# Tuning a nanobody against exodeoxyribonuclease 7 small subunit

The target is exodeoxyribonuclease 7 small subunit from Bacteroidota.

Target sequence: MTKKNISFNDAIAEVEAILKKIESGVLDVDLLSESVKRASELIKICQKKLRDAEVEIEKIFTESQKEQ

Starting nanobody, numbered sequentially along the chain: EVQLVESGGGLVQPGGSLRLSCAASGVIFNILMMGWFRQAPGKGREFVATHKQILSVGRTNYADSVKGRFTISRDNAGNSVYLQMNSLRAEDTAVYYCLFLKVGPSDDESGYQYWGQGTQVTVSS

Modelled complex:
Amino acid sequence: MTKKNISFNDAIAEVEAILKKIESGVLDVDLLSESVKRASELIKICQKKLRDAEVEIEKIFTESQKEQ
Amino acid sequence: EVQLVESGGGLVQPGGSLRLSCAASGVIFNILMMGWFRQAPGKGREFVATHKQILSVGRTNYADSVKGRFTISRDNAGNSVYLQMNSLRAEDTAVYYCLFLKVGPSDDESGYQYWGQGTQVTVSS
């Protein structure tokens, strides 16, 4: 299995697909926990990507203020 | 451990209305989805309505059989979810369960999902 570095957009799409399965009316309680765990991991990846971007933007803004 | 408690079920005539409530006994952070599922006698548990929260974007979804009659909502604090059921029909008779799914780890697999014990809705003359 090749190593995969999932993108923000791909992670969101997978989360949406997981939740759509839950809503499709085929609810398998035994598989639900594993699916939700995967969705949770993907959301955490997305949250980290957003936090890293916010931190970088904040650095740029702060550095611009100090130059004044 | 956090538990979900449903209330608001009961006996109602066809065409009537009920409002179901589901409250968490504590705080659940980072909720991914809140929803209602139902189970009629002799059938599997089926989807009714969900409110999904994906990276601060909320979306609702409904089973085709309840669209236009049922409305899911939540309180501002996000610890409770509601189901307003209007124009009730005999086919809506079931035990209604609420479900919360959260983002983030717990000490076991059950920490990703929380189910209520159910509330009976009976639509009969």

All structures and outcomes here come from computation, not from laboratory measurement.

## S110D/Q113Y

Problem: In terms of binding, is S110D/Q113Y an improvement or a regression over the starting design?

Solution: A predicted improvement, and it becomes the running best. In CDR3, Q113 touches target L32 and hydrogen-bonds to target S33. Tyrosine gives up that bond but lies against both residues and reaches V36. D110 meets target K37, where serine had no lasting partner, while binder Y112 loses its packing. The broad ring or the acid near a lysine could explain the gain.

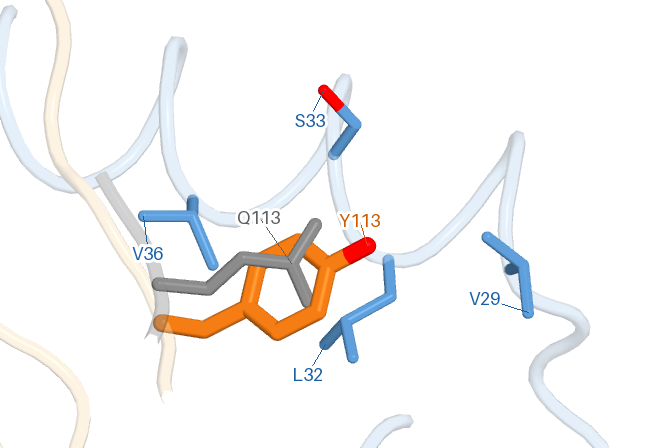
Q113Y, with the old side chain in gray, the new one in orange, and target V29, L32, S33 and V36 in blue. Throughout, dashed lines are the polar contacts of just the one model drawn; the text counts only contacts that most of the models share.

## K52R

Problem: Is the K52R variant worth pursuing for binding?

Solution: Yes, it is predicted to bind better, and it is carried forward. At this CDR2 position, both side chains rest on target L19 and form a salt bridge with target E23. The contacts do not explain the gain, though arginine's broader charged group may pair better with glutamate.

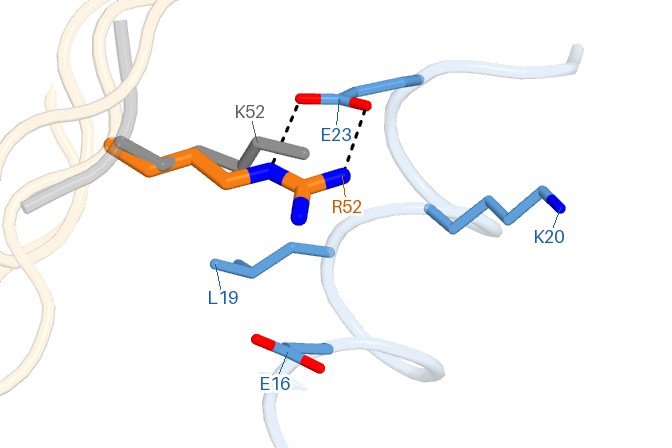
K52R beside target E16, L19, K20 and E23.

## L55Q/D107S

Problem: Tell me whether L55Q/D107S gains or loses affinity for the target.

Solution: It loses predicted affinity and is set aside. L55 in CDR2 nestles among target F8, I12, I43 and C46, whereas glutamine keeps only I12. Position 107 in CDR3 just grazes target K44 either way, so the likelier cause is a polar group in a hydrophobic patch.

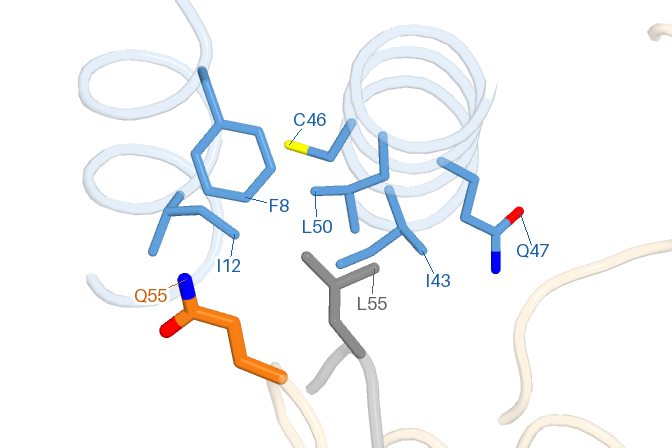
L55Q among target F8, I12, I43 and C46.

## D110E

Problem: Could you let me know whether D110E is likely to hurt the interaction?

Solution: No, the modelled interaction stays about the same, and the running best keeps D110. The longer glutamate retains the charge but has no steady hold on target K37, which suggests that this CDR3 contact contributes little.

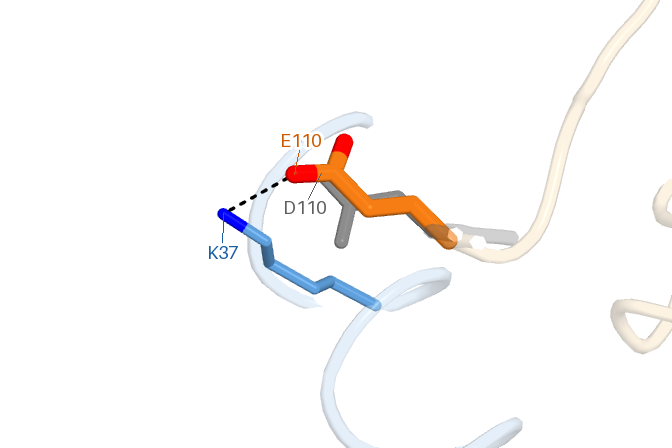
D110E near target K37.

## G104L/S106T

Problem: For binding, is G104L/S106T an improvement or a regression over the running best?

Solution: A predicted regression, so it is dropped. In CDR3, G104 and S106 make backbone hydrogen bonds to target S40 and K44, respectively. L104 bonds to K44 instead, and T106 disengages. Bulkier residues may shift the loop on the helix, though neither change is tested alone.

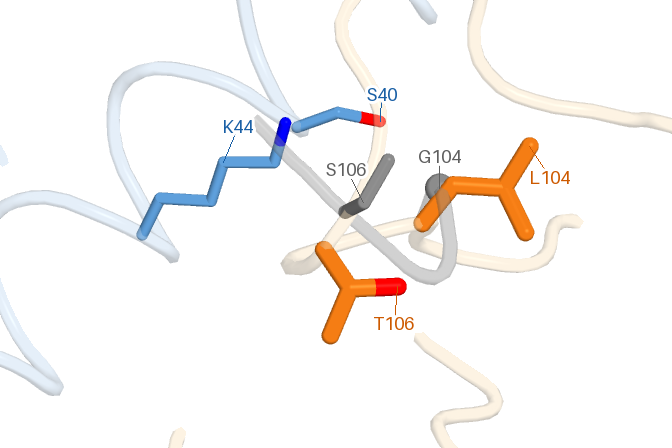
G104L/S106T with target S40 and K44.

## R52Q/V103L

Problem: Is R52Q/V103L worth pursuing for binding?

Solution: No, it is predicted to bind far worse. Q52 still touches target L19, but the salt bridge to E23 becomes a hydrogen bond from a neutral residue. In CDR3, L103 keeps valine's contacts with target S40 and I43 but loses K44. The missing charge is a plausible cause, and the larger leucine may add to it.

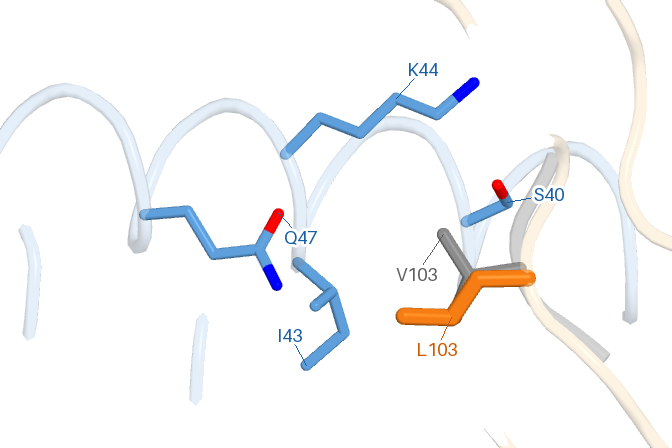
V103L facing target S40, I43, K44 and Q47.

## S56G/P105A/S106G/Y112K

Problem: Does S56G/P105A/S106G/Y112K gain or lose affinity?

Solution: It gains predicted affinity, and all four changes join the running best. Position 56 in CDR2 still has no stable partner. In CDR3, A105 now brushes target K44, G106 preserves the backbone bond to it, and K112 skims target V36 as tyrosine did. Such similar contacts leave the gain unexplained, though the loops may settle more easily.

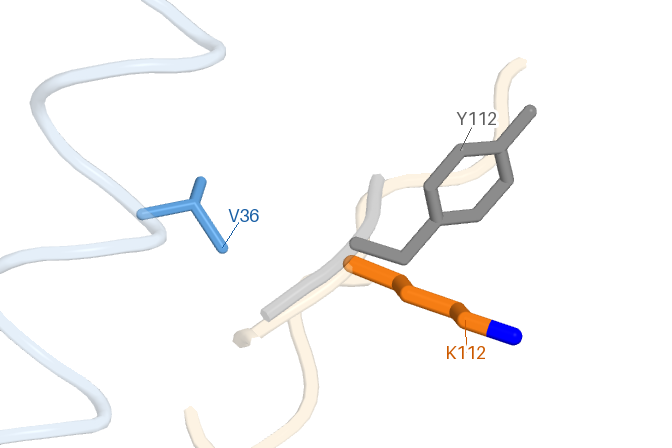
Y112K near target V36.

## R52F/D110Y

Problem: Is R52F/D110Y likely to hurt the interaction with the target?

Solution: Yes, the predicted harm is large, and neither change is kept. F52 lies against target L19, K20 and E23 but cannot form arginine's salt bridge. Y110 retains target K37 and adds a backbone bond to S40. Meanwhile, framework R45 and F47 lose their backbone bonds to L27 and G25 in the target's loop. Extra packing apparently cannot offset these losses.

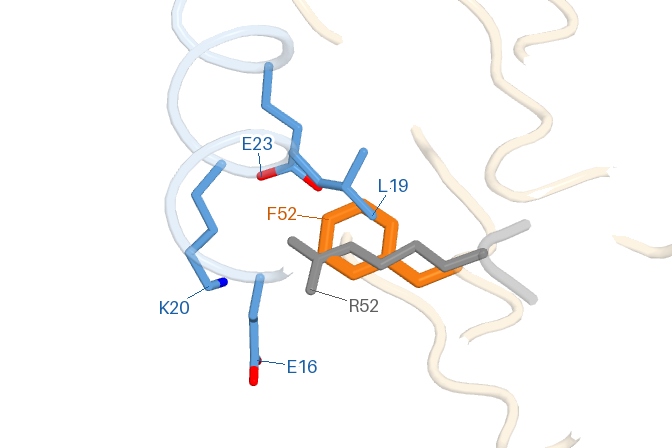
R52F beside target E16, L19, K20 and E23.

## V103D

Problem: In terms of binding, is V103D an improvement or a regression?

Solution: A large predicted regression, so valine stays. V103 sits against target S40, I43 and K44, whereas aspartate manages only a backbone bond to S40. A charge next to hydrophobic I43 is probably costly. The framework's bonds to the target loop also disappear, and a new salt bridge from binder D110 to target K44 does not compensate.

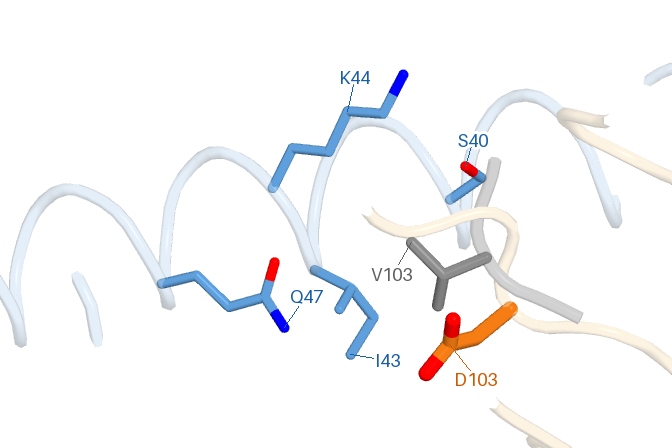
V103D facing target S40, I43, K44 and Q47.

## I54L

Problem: Is the I54L variant worth pursuing for binding?

Solution: No, it is expected to bind worse. I54 in CDR2 covers target V15 and L19. Leucine keeps V15 but trades L19 for I12 and I43, while binder L55 loses I43 and the framework's bonds to the target loop break. Both side chains are hydrophobic, so shape seems to be what matters.

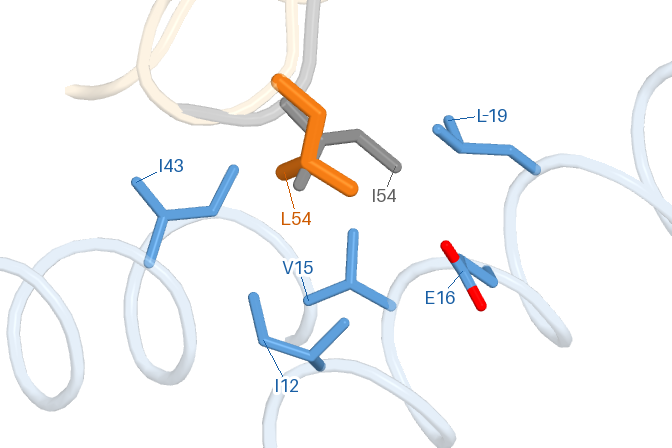
I54L among target I12, V15, L19 and I43.

## L32M/R52N/G104D/D107S

Problem: Tell me whether L32M/R52N/G104D/D107S gains or loses affinity.

Solution: It loses a great deal of predicted affinity and is discarded. In CDR1, M32 keeps target L19 but exchanges I43 for A39. N52 reduces the salt bridge with target E23 to a hydrogen bond, and D104 loses the backbone bond to target S40. S107 gains one to target K44 as binder G106 and E109 lose theirs. No single change can be blamed.

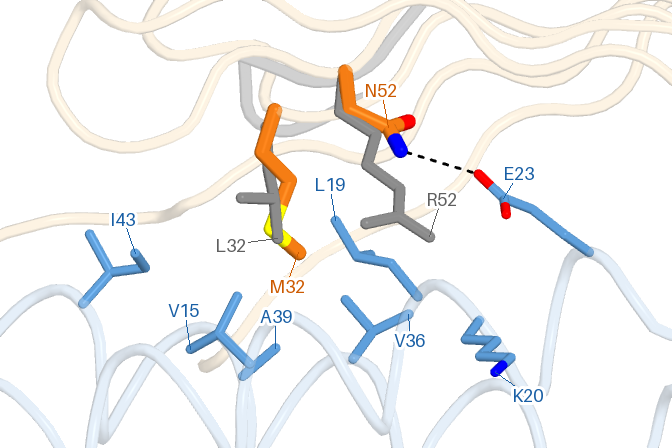
L32M/R52N with target L19, E23, A39 and I43.

## L32D/L101N/G111N/K112Y

Problem: Could you say whether L32D/L101N/G111N/K112Y is likely to hurt binding?

Solution: Yes, it is predicted to hurt badly, and the running best stands. Beforehand, binder L32 touches target L19 and I43, CDR3's L101 touches target V36, and G111 and K112 make only glancing contact. The variant cannot be placed reliably, so its contacts are unknown. Replacing two hydrophobic leucines with polar residues is a plausible cause.

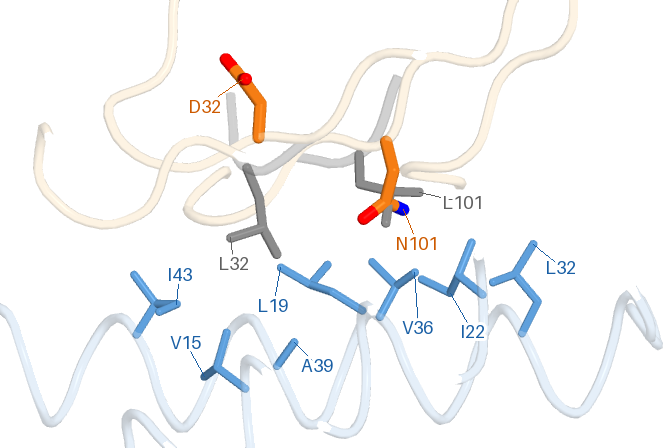
L32D/L101N with target L19, V36 and I43.

## L101P/G104R

Problem: For binding, is L101P/G104R an improvement or a regression over the running best?

Solution: A large predicted regression, so it is not kept. L101 rests on target V36 and G104 bonds to target S40, but the variant yields no trustworthy arrangement to compare. Proline could distort CDR3, and arginine could crowd the space where glycine fits.

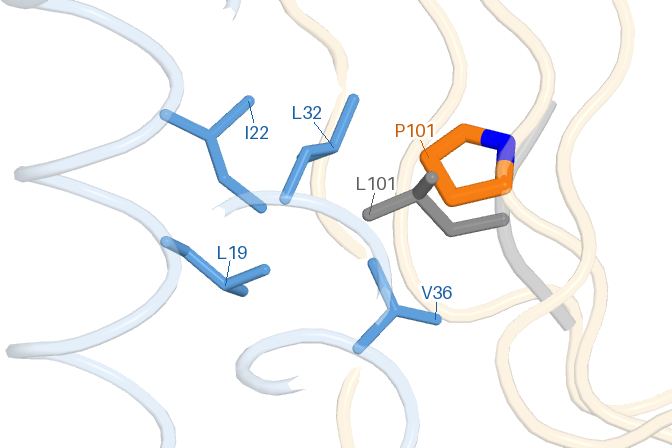
L101P near target L19, I22, L32 and V36.

## R52Y

Problem: Is R52Y worth pursuing for binding?

Solution: No, its computed binding is worse. Tyrosine maintains contact with target L19 but forfeits the salt bridge to E23. Because this change comes alone, it is the clearest sign that binder position 52 benefits from a positive charge.

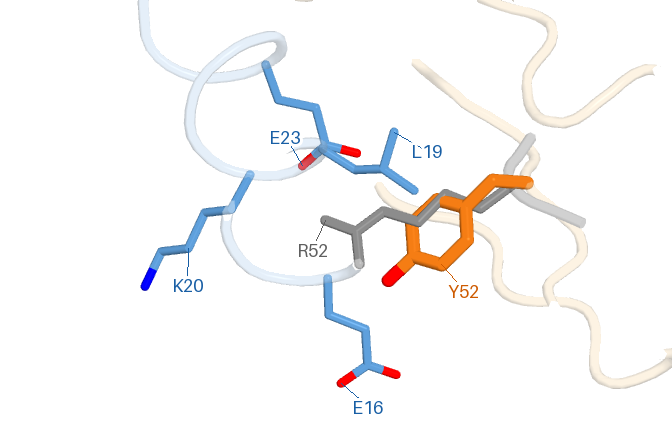
R52Y beside target E16, L19, K20 and E23.

## L32V

Problem: Does the L32V variant gain or lose affinity for the target?

Solution: Its predicted affinity falls sharply, so leucine remains. Binder L32 spans target L19 and I43, while valine reaches only I43. The framework's bonds to the target loop are lost as well. Valine is hydrophobic but appears too short to bridge the two helices.

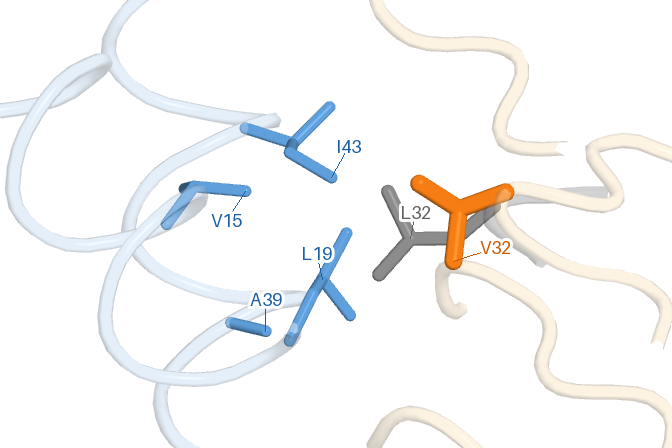
L32V facing target V15, L19, A39 and I43.

## G106S/Y113H

Problem: Would G106S/Y113H be likely to hurt the interaction?

Solution: Yes, it is predicted to hurt, and it is left behind. S106 lacks glycine's backbone bond to target K44, although serine made that bond in earlier designs. H113 touches target L32 and S33 as tyrosine does. The framework's hold on the target loop also loosens, but the contacts do not show which change is responsible.

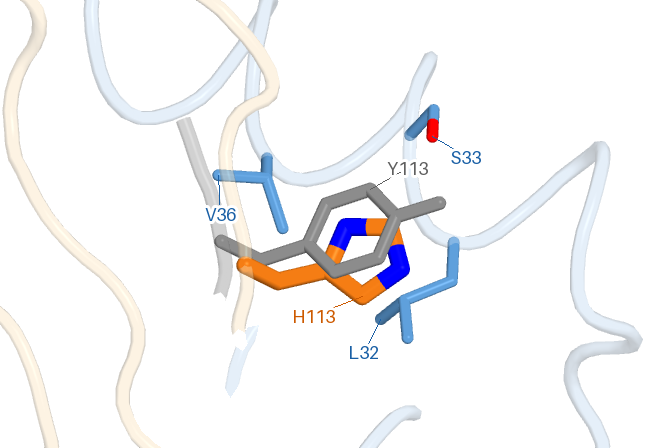
Y113H against target L32, S33 and V36.

## T50S/L101W/K102R/G111I

Problem: Is T50S/L101W/K102R/G111I an improvement or a regression for binding?

Solution: A large predicted regression, and none of it is retained. In the running best, T50 in CDR2 hydrogen-bonds to target E23, L101 meets target V36, and K102 and G111 lightly brush that same helix. The variant's placement is too uncertain to read contacts from. Added bulk at 101 and 111 may keep CDR3 from seating.

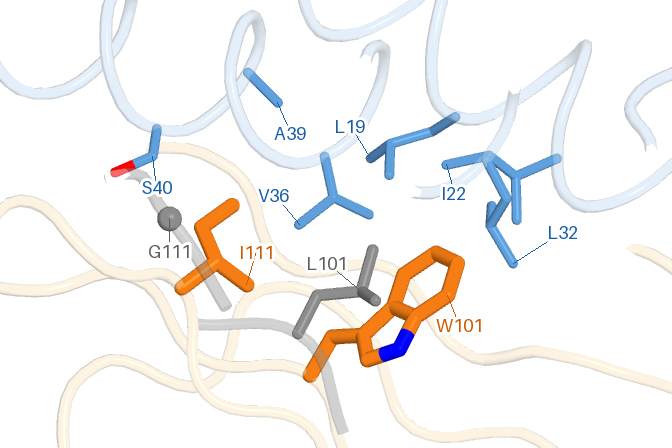
L101W/G111I with target L32, V36, A39 and S40.

## L99F/D107W/G111W/K112M

Problem: Is L99F/D107W/G111W/K112M worth pursuing for binding?

Solution: No, it is modelled to bind far worse. In CDR3, position 99 moves from target L32 to I22, and W111 presses on target S33, V36, K37 and S40, a surface that glycine only skimmed. W107 and M112 lose the faint contacts with target K44 and V36. The framework lets go of target G25 and L27 at F37, R45 and F47, suggesting that the large rings displace the binder.

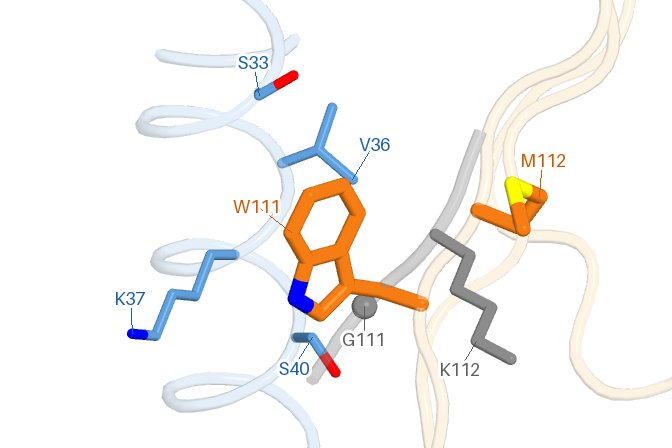
G111W/K112M along target S33, V36, K37 and S40.

## L32T

Problem: Tell me whether the L32T variant gains or loses affinity.

Solution: It suffers a large loss in predicted affinity and is not adopted. Threonine holds neither target L19 nor I43, both of which leucine touches, and binder I54 slips off target V15. As with valine, a short branched side chain probably lacks the reach, and a hydroxyl is a poor match for this nonpolar surface.

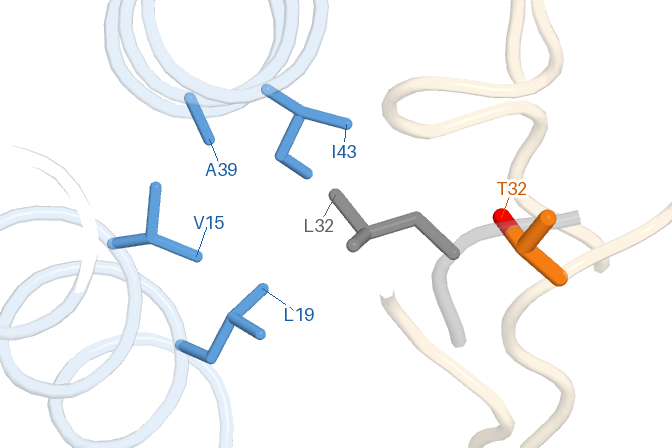
L32T facing target V15, L19, A39 and I43.

## K52R/S56G/P105A/S106G/S110D/Y112K/Q113Y

The best design overall carries these seven changes. It is predicted to bind far better than the start, with moderate confidence in the modelled interface.

Final sequence: EVQLVESGGGLVQPGGSLRLSCAASGVIFNILMMGWFRQAPGKGREFVATHRQILGVGRTNYADSVKGRFTISRDNAGNSVYLQMNSLRAEDTAVYYCLFLKVGAGDDEDGKYYWGQGTQVTVSS

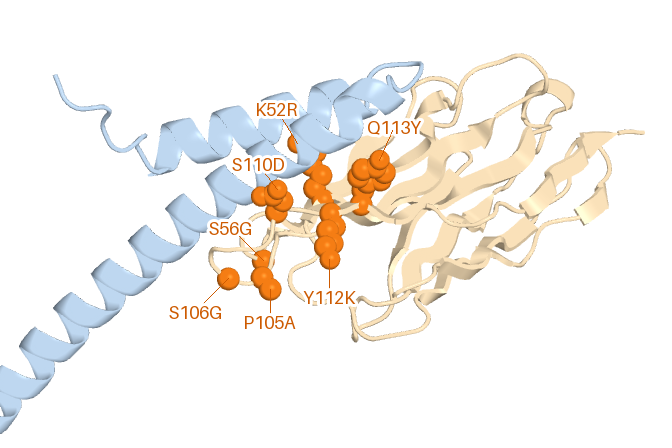
The final complex, with the target in pale blue, the binder in pale orange and the side chains that differ from the start as orange spheres.

## What this target wants from a binder

The predictions favor hydrophobic side chains of the right length and shape along the target's helices: leucine at binder position 32 across L19 and I43, isoleucine at 54 on V15 and L19, leucine at 55 in the patch around F8 and I12, and valine at 103 beside I43. Leucines at 99 and 101 also seem worth keeping, though they are only changed in combination.

At position 52 they favor a positive charge, preferably arginine, paired with target E23, which binder T50 and N61 also hydrogen-bond. In CDR3, the best design uses glycines at 104 and 106 for backbone bonds to target S40 and K44, and tyrosine at 113 over target L32 and S33, although none of these is tested alone.

The predictions disfavor removing the charge at 52, shortening 32, putting polar groups on the hydrophobic contacts and loading CDR3 with bulky residues. Many weaker variants also lose the backbone bonds from framework R45 and F47 to the target's loop, so a new contact is best judged together with what it costs elsewhere.